# Reading a Binder Interface on 7,8-Dihydro-8-oxoguanine Triphosphatase

The surface this binder covers is a mixed one: aromatic side chains, exposed loops and several charged residues lie close together. It belongs to 7,8-dihydro-8-oxoguanine triphosphatase from Bacillales, and the binder is a 63-residue miniprotein whose helices lie across it. Every structure and outcome here is computed, not measured: a model's score for the predicted interface settles each call, not a laboratory assay.

Target sequence: MSKVTLTNMCMIYDKEANKVLVQERVKSWKGISFPGGHVEDGESLIDSAIREVREETGLTISSLESCGIIYWYNDETGEKFFVFNYRTDIFSGELLDKTEEGRVFWIDKDDLKKLPLSEGMRERLPMFFEKAYSEGFGIWNKDNVGQLIWL

Starting binder sequence: MLTEKEMFEHFDAFKEYAEENYQGSDKEVIREAFYEYLEENGIDVNEHEAAMFLKQLAEELEQ

A model of the two together, with the target as the first chain:
Amino acid sequence: MSKVTLTNMCMIYDKEANKVLVQERVKSWKGISFPGGHVEDGESLIDSAIREVREETGLTISSLESCGIIYWYNDETGEKFFVFNYRTDIFSGELLDKTEEGRVFWIDKDDLKKLPLSEGMRERLPMFFEKAYSEGFGIWNKDNVGQLIWL
Amino acid sequence: MLTEKEMFEHFDAFKEYAEENYQGSDKEVIREAFYEYLEENGIDVNEHEAAMFLKQLAEELEQ
Repeated sequence: MSKVTLTNMCMIYDKEANKVLVQERVKSWKGISFPGGHVEDGESLIDSAIREVREETGLTISSLESCGIIYWYNDETGEKFFVFNYRTDIFSGELLDKTEEGRVFWIDKDDLKKLPLSEGMRERLPMFFEKAYSEGFGIWNKDNVGQLIWL
Repeated sequence: MLTEKEMFEHFDAFKEYAEENYQGSDKEVIREAFYEYLEENGIDVNEHEAAMFLKQLAEELEQ
């Protein structure tokens, strides 16, 4: 029986300040990325992304636009792993002051690529900024994680 | 099935261990140690996230 994992990632853009909201992890998954997480049973994909942003950042978001998907396939087990990418410039609330898992902060959109981004994040930026691709497809197994093919 | 937080806690624990014991080791040695750690402790993690964690860790410990 093949397992399916659904996850999300959302770029929150403050167009007045030209800033995006990022999360920095300092232990596992070290680096800068956008907020996101796992879709829980019974949730819509959109509701999950909204919940994850609320939990990780304190912000309430709406009017999410799809930025395509990442689809990882395990060629030994048939397991599937999906990332549903979104963006929005509609947000409210105040950022949480978190220090345990990492922090969230606004960064100038044009400075983002200068930061120590998490593994694979730099290649995904065109999906969020330009909606450059509908899909990134990759194959993995226990011994190897392949490169994404952009479609 | 572990929660995302529980999984990250196990990844963090193994990373600390590997930083002390596997600096300069090749990828396959680190990979074997990681899967032994999961098995010995009865830890069931998402396989894709485990593979991505391991890839990043091996790159960080390379000299």

In the starting model, the binder's helix 1 runs along the target's R25, K27, S28 and W29, with E4 near H38 and E52. Helix 2 offers R31 to the target's D143. Helix 3 covers W29, W72, F81, W140 and V145, and its far end comes near E119.

Each trial makes its swaps together on the incumbent, the best design so far. The starting design is the first incumbent.

## Trial 1: R31->H, N46->M, A51->F

Problem: R31 sits on helix 2, N46 in the loop before helix 3, and A51 on helix 3. What happens when the three become histidine, methionine and phenylalanine?

Solution: The triple is a poorer predicted binder, so the starting design remains the incumbent. There, R31 forms a salt bridge with the target's D143, N46 hydrogen-bonds to T5 and rests against F81, and A51 only skirts W140, N141 and V145. The variant's modelled pose is too uncertain to read new contacts from. One plausible cost is that methionine's side chain cannot replace asparagine's hydrogen bond to T5, but the three swaps share the blame.

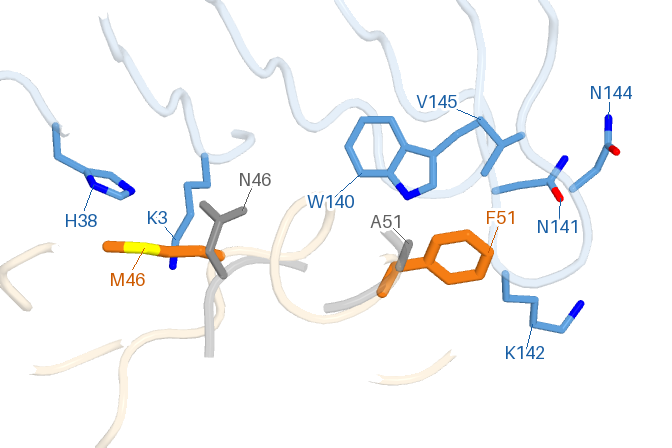
Close-up of N46->M and A51->F, old side chains gray and new ones orange, with target residues including H38, W140 and V145 in blue. Here and below, any dashes link polar atoms that lie close in one sampled model; a bond that most other predictions lack is treated as absent in the text.

## Trial 2: E4->S, E49->Q, F53->V

Problem: E4 is near the start of helix 1, while E49 and F53 are on helix 3. Can smaller or uncharged side chains serve in their place?

Solution: Predicted binding is far weaker, and the incumbent stays. In it, E4 lies against the target's H38 with E52's like charge nearby, E49 touches W29 and F81 and hydrogen-bonds to H38, and F53 rests on S28. The variant yields no dependable pose. Perhaps valine, smaller than phenylalanine and not aromatic, covers too little, though the trial cannot separate the three swaps.

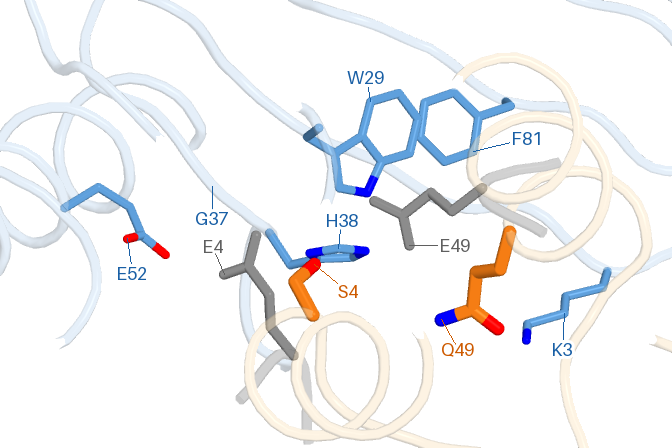
Close-up of E4->S and E49->Q, the variant laid onto the earlier design's pose, near the target's W29, H38, E52 and F81.

## Trial 3: H48->F, E59->K

Problem: Both positions are on helix 3, E59 near its end. One swap exchanges aromatic rings; the other reverses a charge. Does the pair help?

Solution: The pair outperforms the incumbent in silico and replaces it. F48 touches the same target residues as H48 did: W72, F81 and W140. E59 had been close to E119, a like charge; K59 forms a salt bridge with it. Elsewhere, F53 gains contact with W29 while K55 loses V145. The charge reversal is the clearest likely benefit, but the contacts cannot say how much F48 adds.

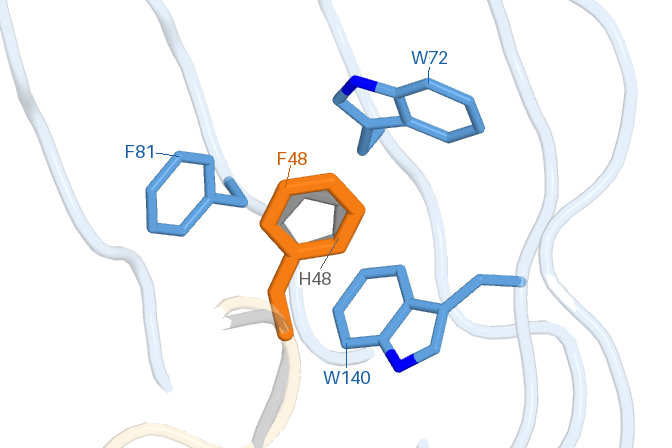
Close-up of H48->F beside the target's W72, F81 and W140.

## Trial 4: F11->L, E47->M, E49->P

Problem: F11 is in the middle of helix 1; E47 and E49 are in the first part of helix 3. How well does the interface take these three swaps?

Solution: They are predicted to diminish binding by a large margin, so the incumbent is unchanged. Before the swaps, F11 lies on the target's W29, E47 is at the fringe of E79 and W140, and E49 touches W29, H38 and F81 while hydrogen-bonding to H38. No trustworthy pose emerges afterward. Proline tends to disrupt a helix, which may be part of the trouble, but no swap is tested alone.

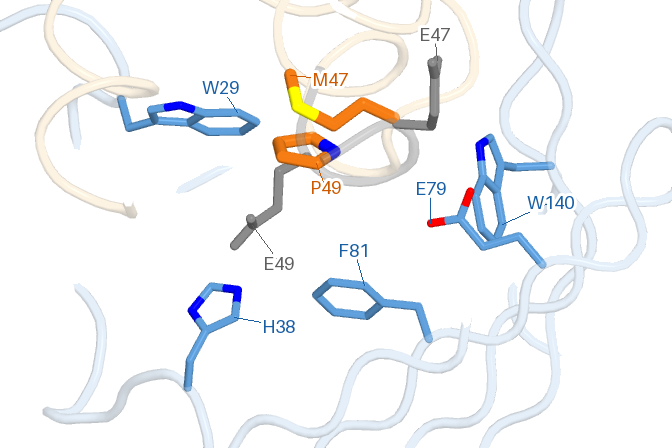
Close-up of E47->M and E49->P near the target's W29, H38, E79, F81 and W140.

## Trial 5: E4->R, F8->N, Q56->I

Problem: Two swaps fall on helix 1 and one on helix 3. Position 4 changes from negative to positive, position 8 from aromatic to polar, and position 56 from polar to greasy. What is the net effect?

Solution: The net effect is stronger predicted binding, and this triple becomes the incumbent. E4 had the target's E52 as a like-charged neighbor. R4 instead forms salt bridges with E52, E56 and E101, and its side chain hydrogen-bonds to the backbone of G36, despite R25 being close. N8 exchanges F8's contacts with R25 and W29 for a hydrogen bond to W29. I56 touches W29 and E119 but gives up Q56's hydrogen bond to the backbone of K30. A positive charge among acidic residues is the likeliest gain, though the swaps arrive together.

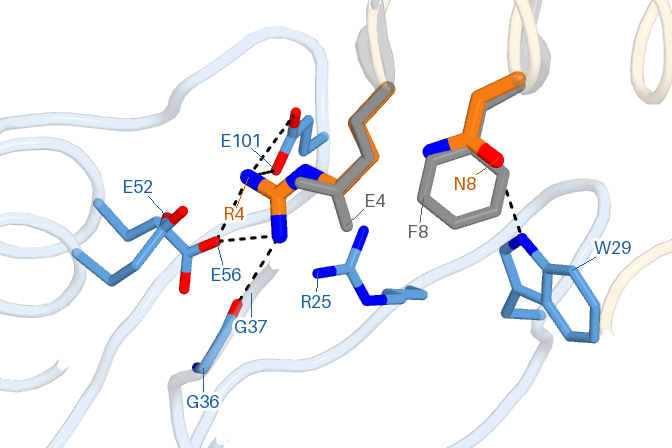
Close-up of E4->R and F8->N near the target's R25, W29, G36, E52, E56 and E101.

## Trial 6: N8->F, D12->E, R31->K

Problem: Positions 8 and 12 are on helix 1, and 31 is on helix 2. The first swap restores the starting phenylalanine; the other two keep their charge but change the side chain. Is that close enough?

Solution: It is not: this is a far poorer predicted binder, and the incumbent holds. F8 still touches the target's W29 but loses N8's hydrogen bond. E12 keeps K27 and its side chain's hydrogen bonds to S28, yet the backbone hydrogen bond from position 12 to S28 disappears. K31 forms a salt bridge with D143, where R31 had bonded to that residue's backbone. R4 also loses G36, and K15 loses K27. Glutamate's extra length may upset the fit at S28, but the blame remains shared.

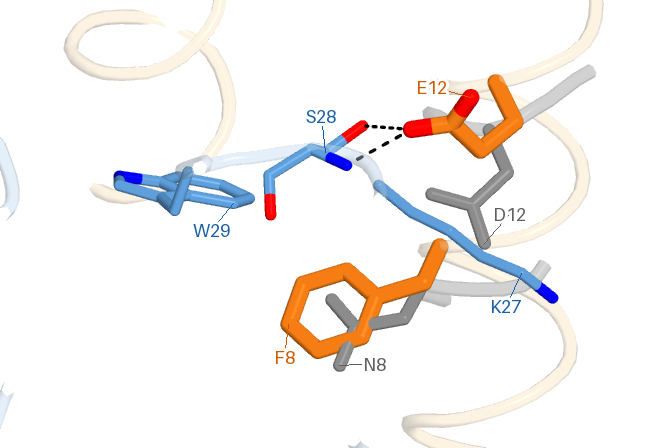
Close-up of N8->F and D12->E near the target's K27, S28 and W29.

## Trial 7: E9->R, Q23->R, I43->V

Problem: E9 is on helix 1, while Q23 and I43 are in loops. Two swaps add positive charge and one trims a greasy side chain. Do they matter?

Solution: Together they are predicted to boost binding, and the new design becomes the incumbent. E9 had no steady partner on the target; R9 forms a salt bridge with E100. Positions 23 and 43 lack steady target contacts before and after. K55 loses its salt bridge with E119. The new charge pair at position 9 is the only visible gain from the swaps, so it probably helps, but the other two cannot be ruled out.

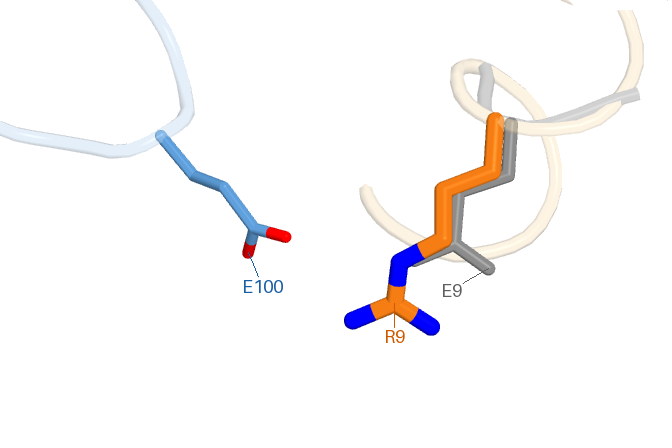
Close-up of E9->R beside the target's E100.

## Trial 8: K15->A, S25->A, A58->I

Problem: K15 is on helix 1, S25 in the loop that follows, and A58 near the end of helix 3. What does this set do?

Solution: It underperforms in silico, leaving the incumbent in place. K15's side chain had hydrogen-bonded to the backbone of the target's K27 and rested against that residue; A15 has no steady contact. Positions 25 and 58 touch nothing steadily in either model. D12 loses its backbone hydrogen bond to S28 but gains a salt bridge with R25, and E16 moves onto K27. Alanine is probably too short to do lysine's work here.

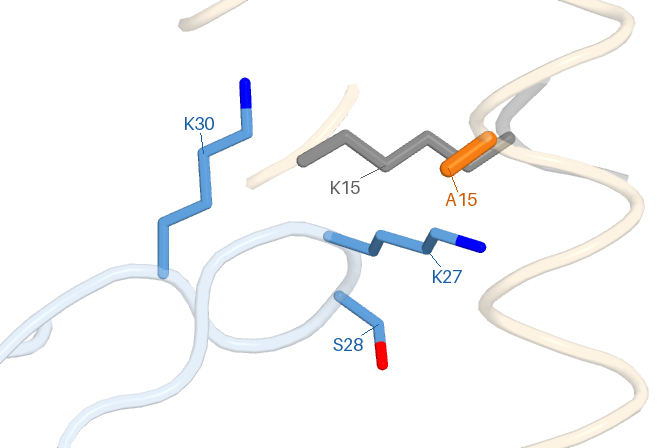
Close-up of K15->A near the target's K27, S28 and K30.

## Trial 9: K15->A, A58->I

Problem: Here the same swaps at 15 and 58 appear on helices 1 and 3, while S25 is left alone. Does the result change?

Solution: Predicted binding is again weaker than the incumbent's, which stays. The setback therefore does not depend on S25->A. A15 now only grazes the target's K27 and S28, and position 58 still has no steady contact. New salt bridges from D12 to R25 and from E16 to K27 do not make up the difference. The loss of K15's reach remains the likely reason, though A58->I comes along both times.

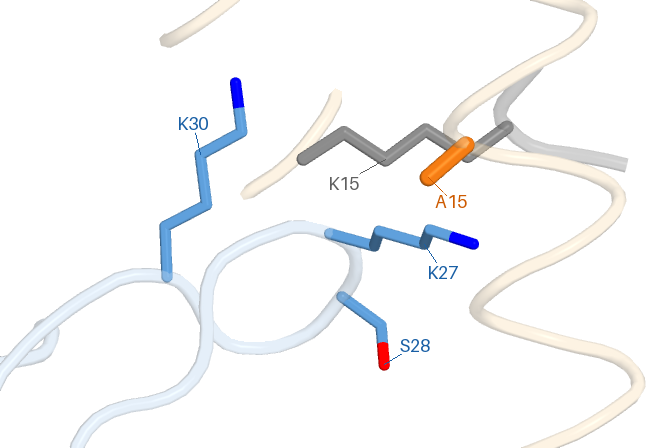
Close-up of K15->A, without the swap at position 25, near the target's K27, S28 and K30.

## Trial 10: F48->L, M52->I

Problem: These positions are one turn apart on helix 3. Both swaps replace one greasy side chain with another. Is greasiness enough?

Solution: Apparently not: the pair is predicted to be very harmful, and the incumbent stays. Yet L48 still touches the target's W72, F81 and W140, and I52 still touches W29 and V145. Elsewhere, R4 loses its salt bridge with E52 and K55 loses V145, while D12 gains one with R25. Leucine's lack of an aromatic ring may matter beside W72, F81 and W140, but the contacts alone do not explain so large a drop.

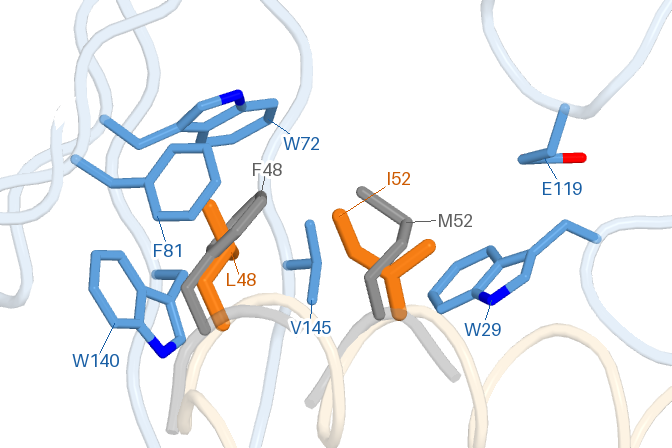
Close-up of F48->L and M52->I near the target's W29, W72, F81, W140 and V145.

## Trial 11: M7->I, K15->A, V29->E

Problem: M7 and K15 are on helix 1, V29 on helix 2. How does the alanine at 15 fare in this company?

Solution: The triple is a poorer predicted binder than the incumbent, which is kept. M7 had only grazed the target's H38, and I7 loses even that. A15 rests on S28 rather than K27, while position 29 has no steady contact either way. E16 gains a salt bridge with K27, but R4 loses those with E52 and E56. The shortened side chain at 15 is again a plausible cause, not a proven one.

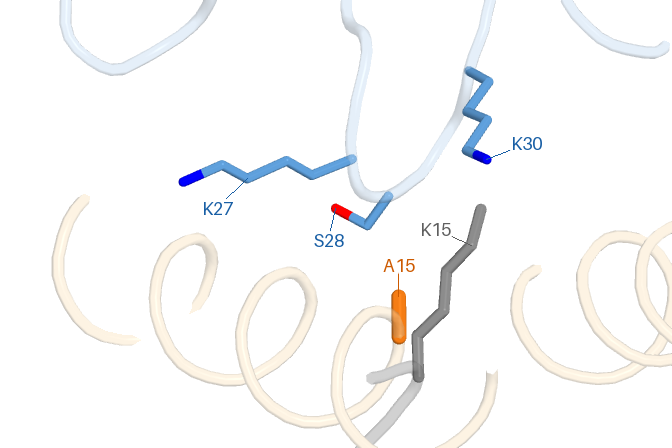
Close-up of K15->A, made alongside M7->I and V29->E, near the target's K27, S28 and K30.

## Trial 12: D26->P, E62->A

Problem: D26 is in the loop before helix 2, and E62 is in the tail after helix 3. Both swaps remove a negative charge. Does the prediction respond?

Solution: Hardly at all: the swaps are predicted to be harmless, with binding about level, and the incumbent is retained. Neither position steadily touches the target before or after. That distance probably explains the flat result.

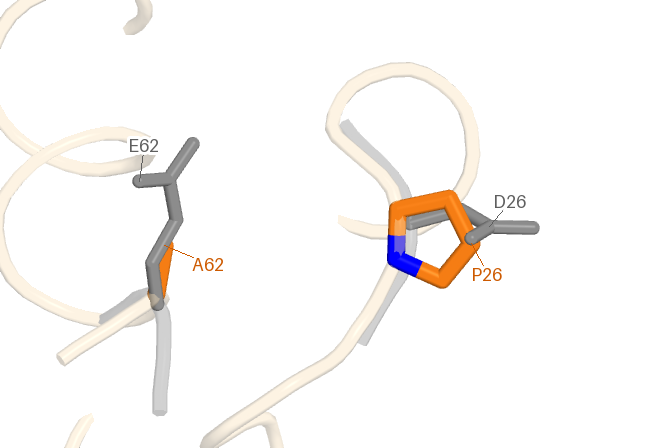
Close-up of D26->P and E62->A, with no target residue close enough to be drawn.

## Trial 13: M7->I, V29->E, E36->K

Problem: M7 is on helix 1; V29 and E36 are on helix 2. With K15 left intact, what do these swaps do?

Solution: They are predicted to be harmful, and the incumbent remains. I7 loses M7's slight touch on the target's H38, and positions 29 and 36 have no steady partners. The larger change is at R4, which loses its salt bridges with E56 and E101. Since M7 is about one turn from R4, the branched isoleucine may disturb that end of the helix, but this is tentative.

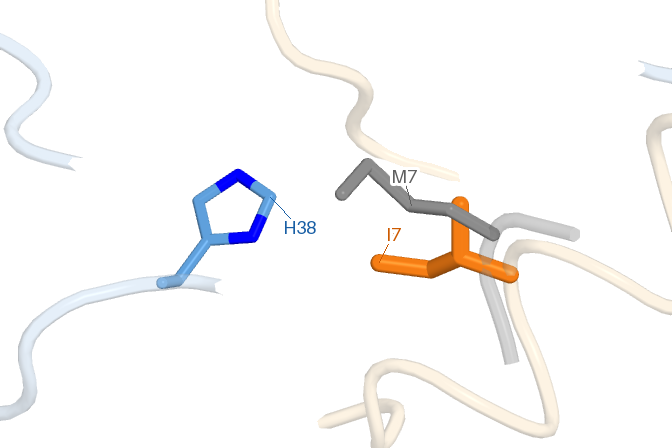
Close-up of M7->I beside the target's H38.

## Trial 14: E19->K, K27->A, E40->D

Problem: E19 is on helix 1; the binder's K27 and E40 are on helix 2. Which way does the set move the prediction?

Solution: It moves toward weaker predicted binding, so the incumbent stands. The side chain of the binder's K27 had hydrogen-bonded to the backbone of the target's D143, and alanine cannot do that. Positions 19 and 40 show no steady contact in either model. K15 also loses its packing against the target's own K27. The missing bond to D143 is the likeliest cost.

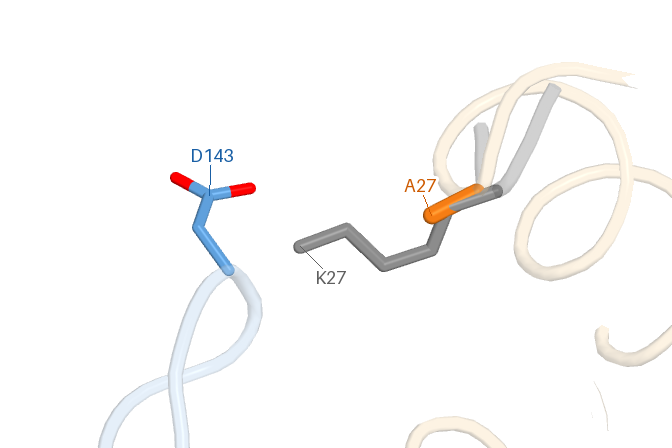
Close-up of K27->A on the binder beside the target's D143.

## Trial 15: M7->I, F48->H, F53->M

Problem: One swap is on helix 1 and two are on helix 3, where position 48 returns to the starting histidine. Can the improved design absorb this?

Solution: It cannot, according to the model: predicted binding is far weaker, and the incumbent stays. F48 had covered the target's W72, F81 and W140, F53 had covered S28 and W29, and M7 had grazed H38. The variant's pose is not reliable enough to show what replaces them. Losing greasy aromatic cover at 48 and 53 may be the problem, though the swaps are not separated.

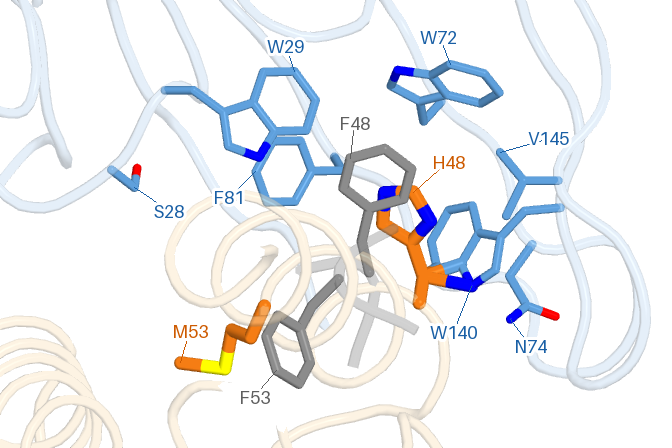
Close-up of F48->H and F53->M near the target's S28, W29, W72, F81 and W140.

## Trial 16: K27->F, E49->Y, F53->I

Problem: The binder's K27 is on helix 2, with E49 and F53 on helix 3. Two swaps bring in aromatic rings and one removes a ring. What is the balance?

Solution: The balance is strongly unfavorable, and the incumbent is kept. F27 only brushes the target's D143, without the old hydrogen bond. Y49 keeps W29, F81 and the hydrogen bond to H38, and I53 keeps S28 and W29. Y35 even gains contact with K142. However, R4 loses its salt bridge with E52, and R9 loses E100. Those lost charge pairs may contribute, but the contacts do not fully account for the size of the fall.

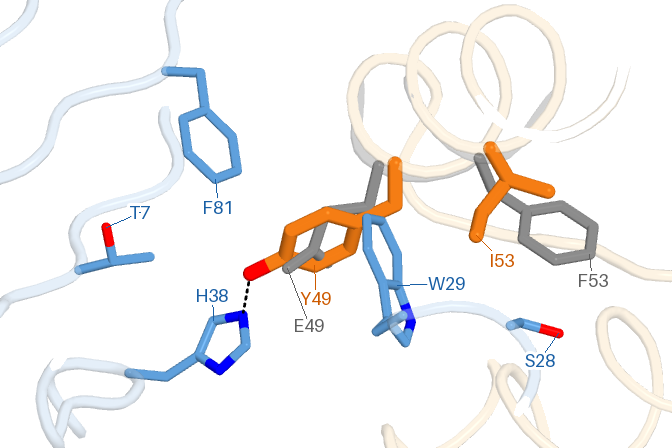
Close-up of E49->Y and F53->I near the target's S28, W29, H38 and F81.

## Trial 17: K5->L, F11->M, E47->F

Problem: K5 and F11 are on helix 1, E47 on helix 3. All three become greasy side chains. Is more grease better?

Solution: Not in this prediction: the triple is a far poorer binder, and the incumbent stays. L5 settles against the target's E101, where K5 had only grazed E100 and E101. M11 keeps W29, and F47 keeps W140. K55 regains its salt bridge with E119, while K15 loses packing on K27 and M52 loses V145. Leucine gives up a positive charge beside acidic residues, a possible cost, but the contacts leave most of the drop unexplained.

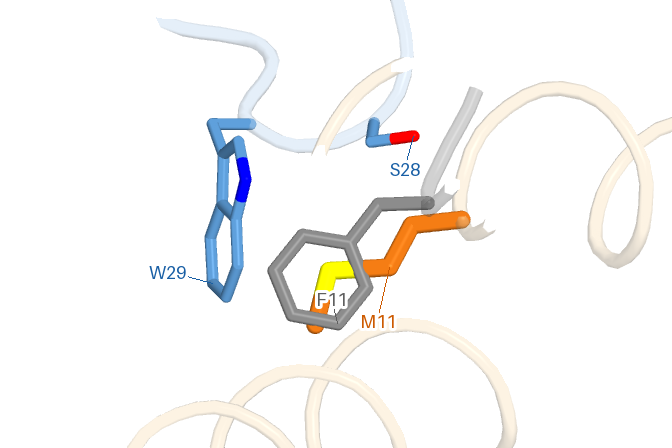
Close-up of F11->M near the target's S28 and W29.

## Trial 18: E47->Y, F48->R

Problem: These neighbors are near the start of helix 3. One gains a ring; the other exchanges a ring for a positive charge. Does the site accept them?

Solution: The pair is predicted to weaken binding greatly, so the incumbent is unchanged. E47 had rested against the target's W140, and F48 against W72, F81 and W140. No dependable pose shows where the new side chains go. A charged arginine is probably a poor substitute for phenylalanine among those aromatic residues, though E47->Y may share the blame.

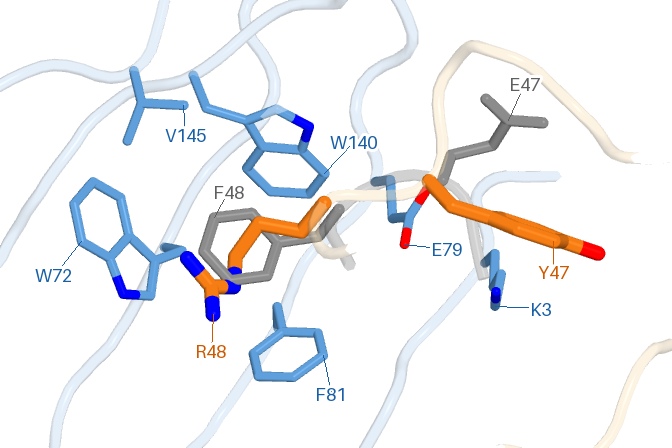
Close-up of E47->Y and F48->R near the target's W72, E79, F81 and W140.

## The overall best

The best design is the incumbent set in trial 7. It carries E4->R, F8->N, E9->R, Q23->R, I43->V, H48->F, Q56->I and E59->K, and its predicted binding is far stronger than the starting design's.

Final binder sequence: MLTRKEMNRHFDAFKEYAEENYRGSDKEVIREAFYEYLEENGVDVNEFEAAMFLKILAKELEQ

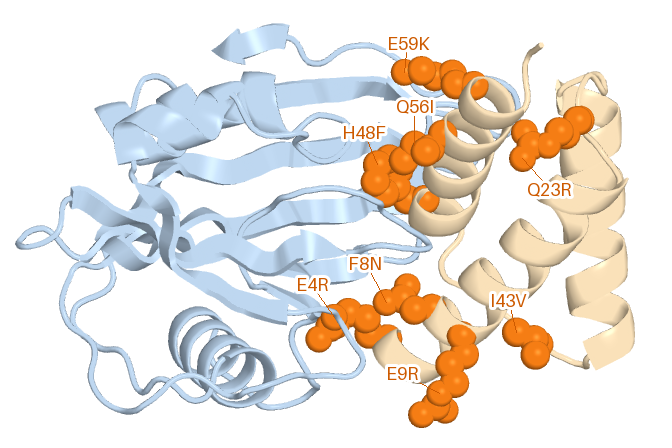
The whole final complex, target pale blue and binder pale orange, with the side chains that differ from the start as orange spheres.

## What this target wants from a binder

The predictions favor positive charge where the target is acidic: arginine at 4 for E52, E56 and E101, arginine at 9 for E100, and lysine at 59 for E119. Each came with other swaps, so its own share is unknown.

Near the target's W72, F81 and W140, they favor phenylalanine at 48. Histidine, leucine and arginine all appear in poorer designs. F11 and F53 also look worth keeping beside W29, since every set that replaces either one fares far worse.

Polar positions need the right reach. K15 should stay long enough for the target's K27; all three sets with alanine there do worse. Keeping D12 at S28, E49 at H38, and the binder's K27 and R31 at D143 is the safer choice, though none is tested alone. Asparagine at 8 also fits the better designs.

What to avoid, on this evidence, is proline at 49, extra grease at 5 and 47, and the assumption that a preserved contact means preserved binding. Positions far from the target, such as 26 and 62, appear free to change.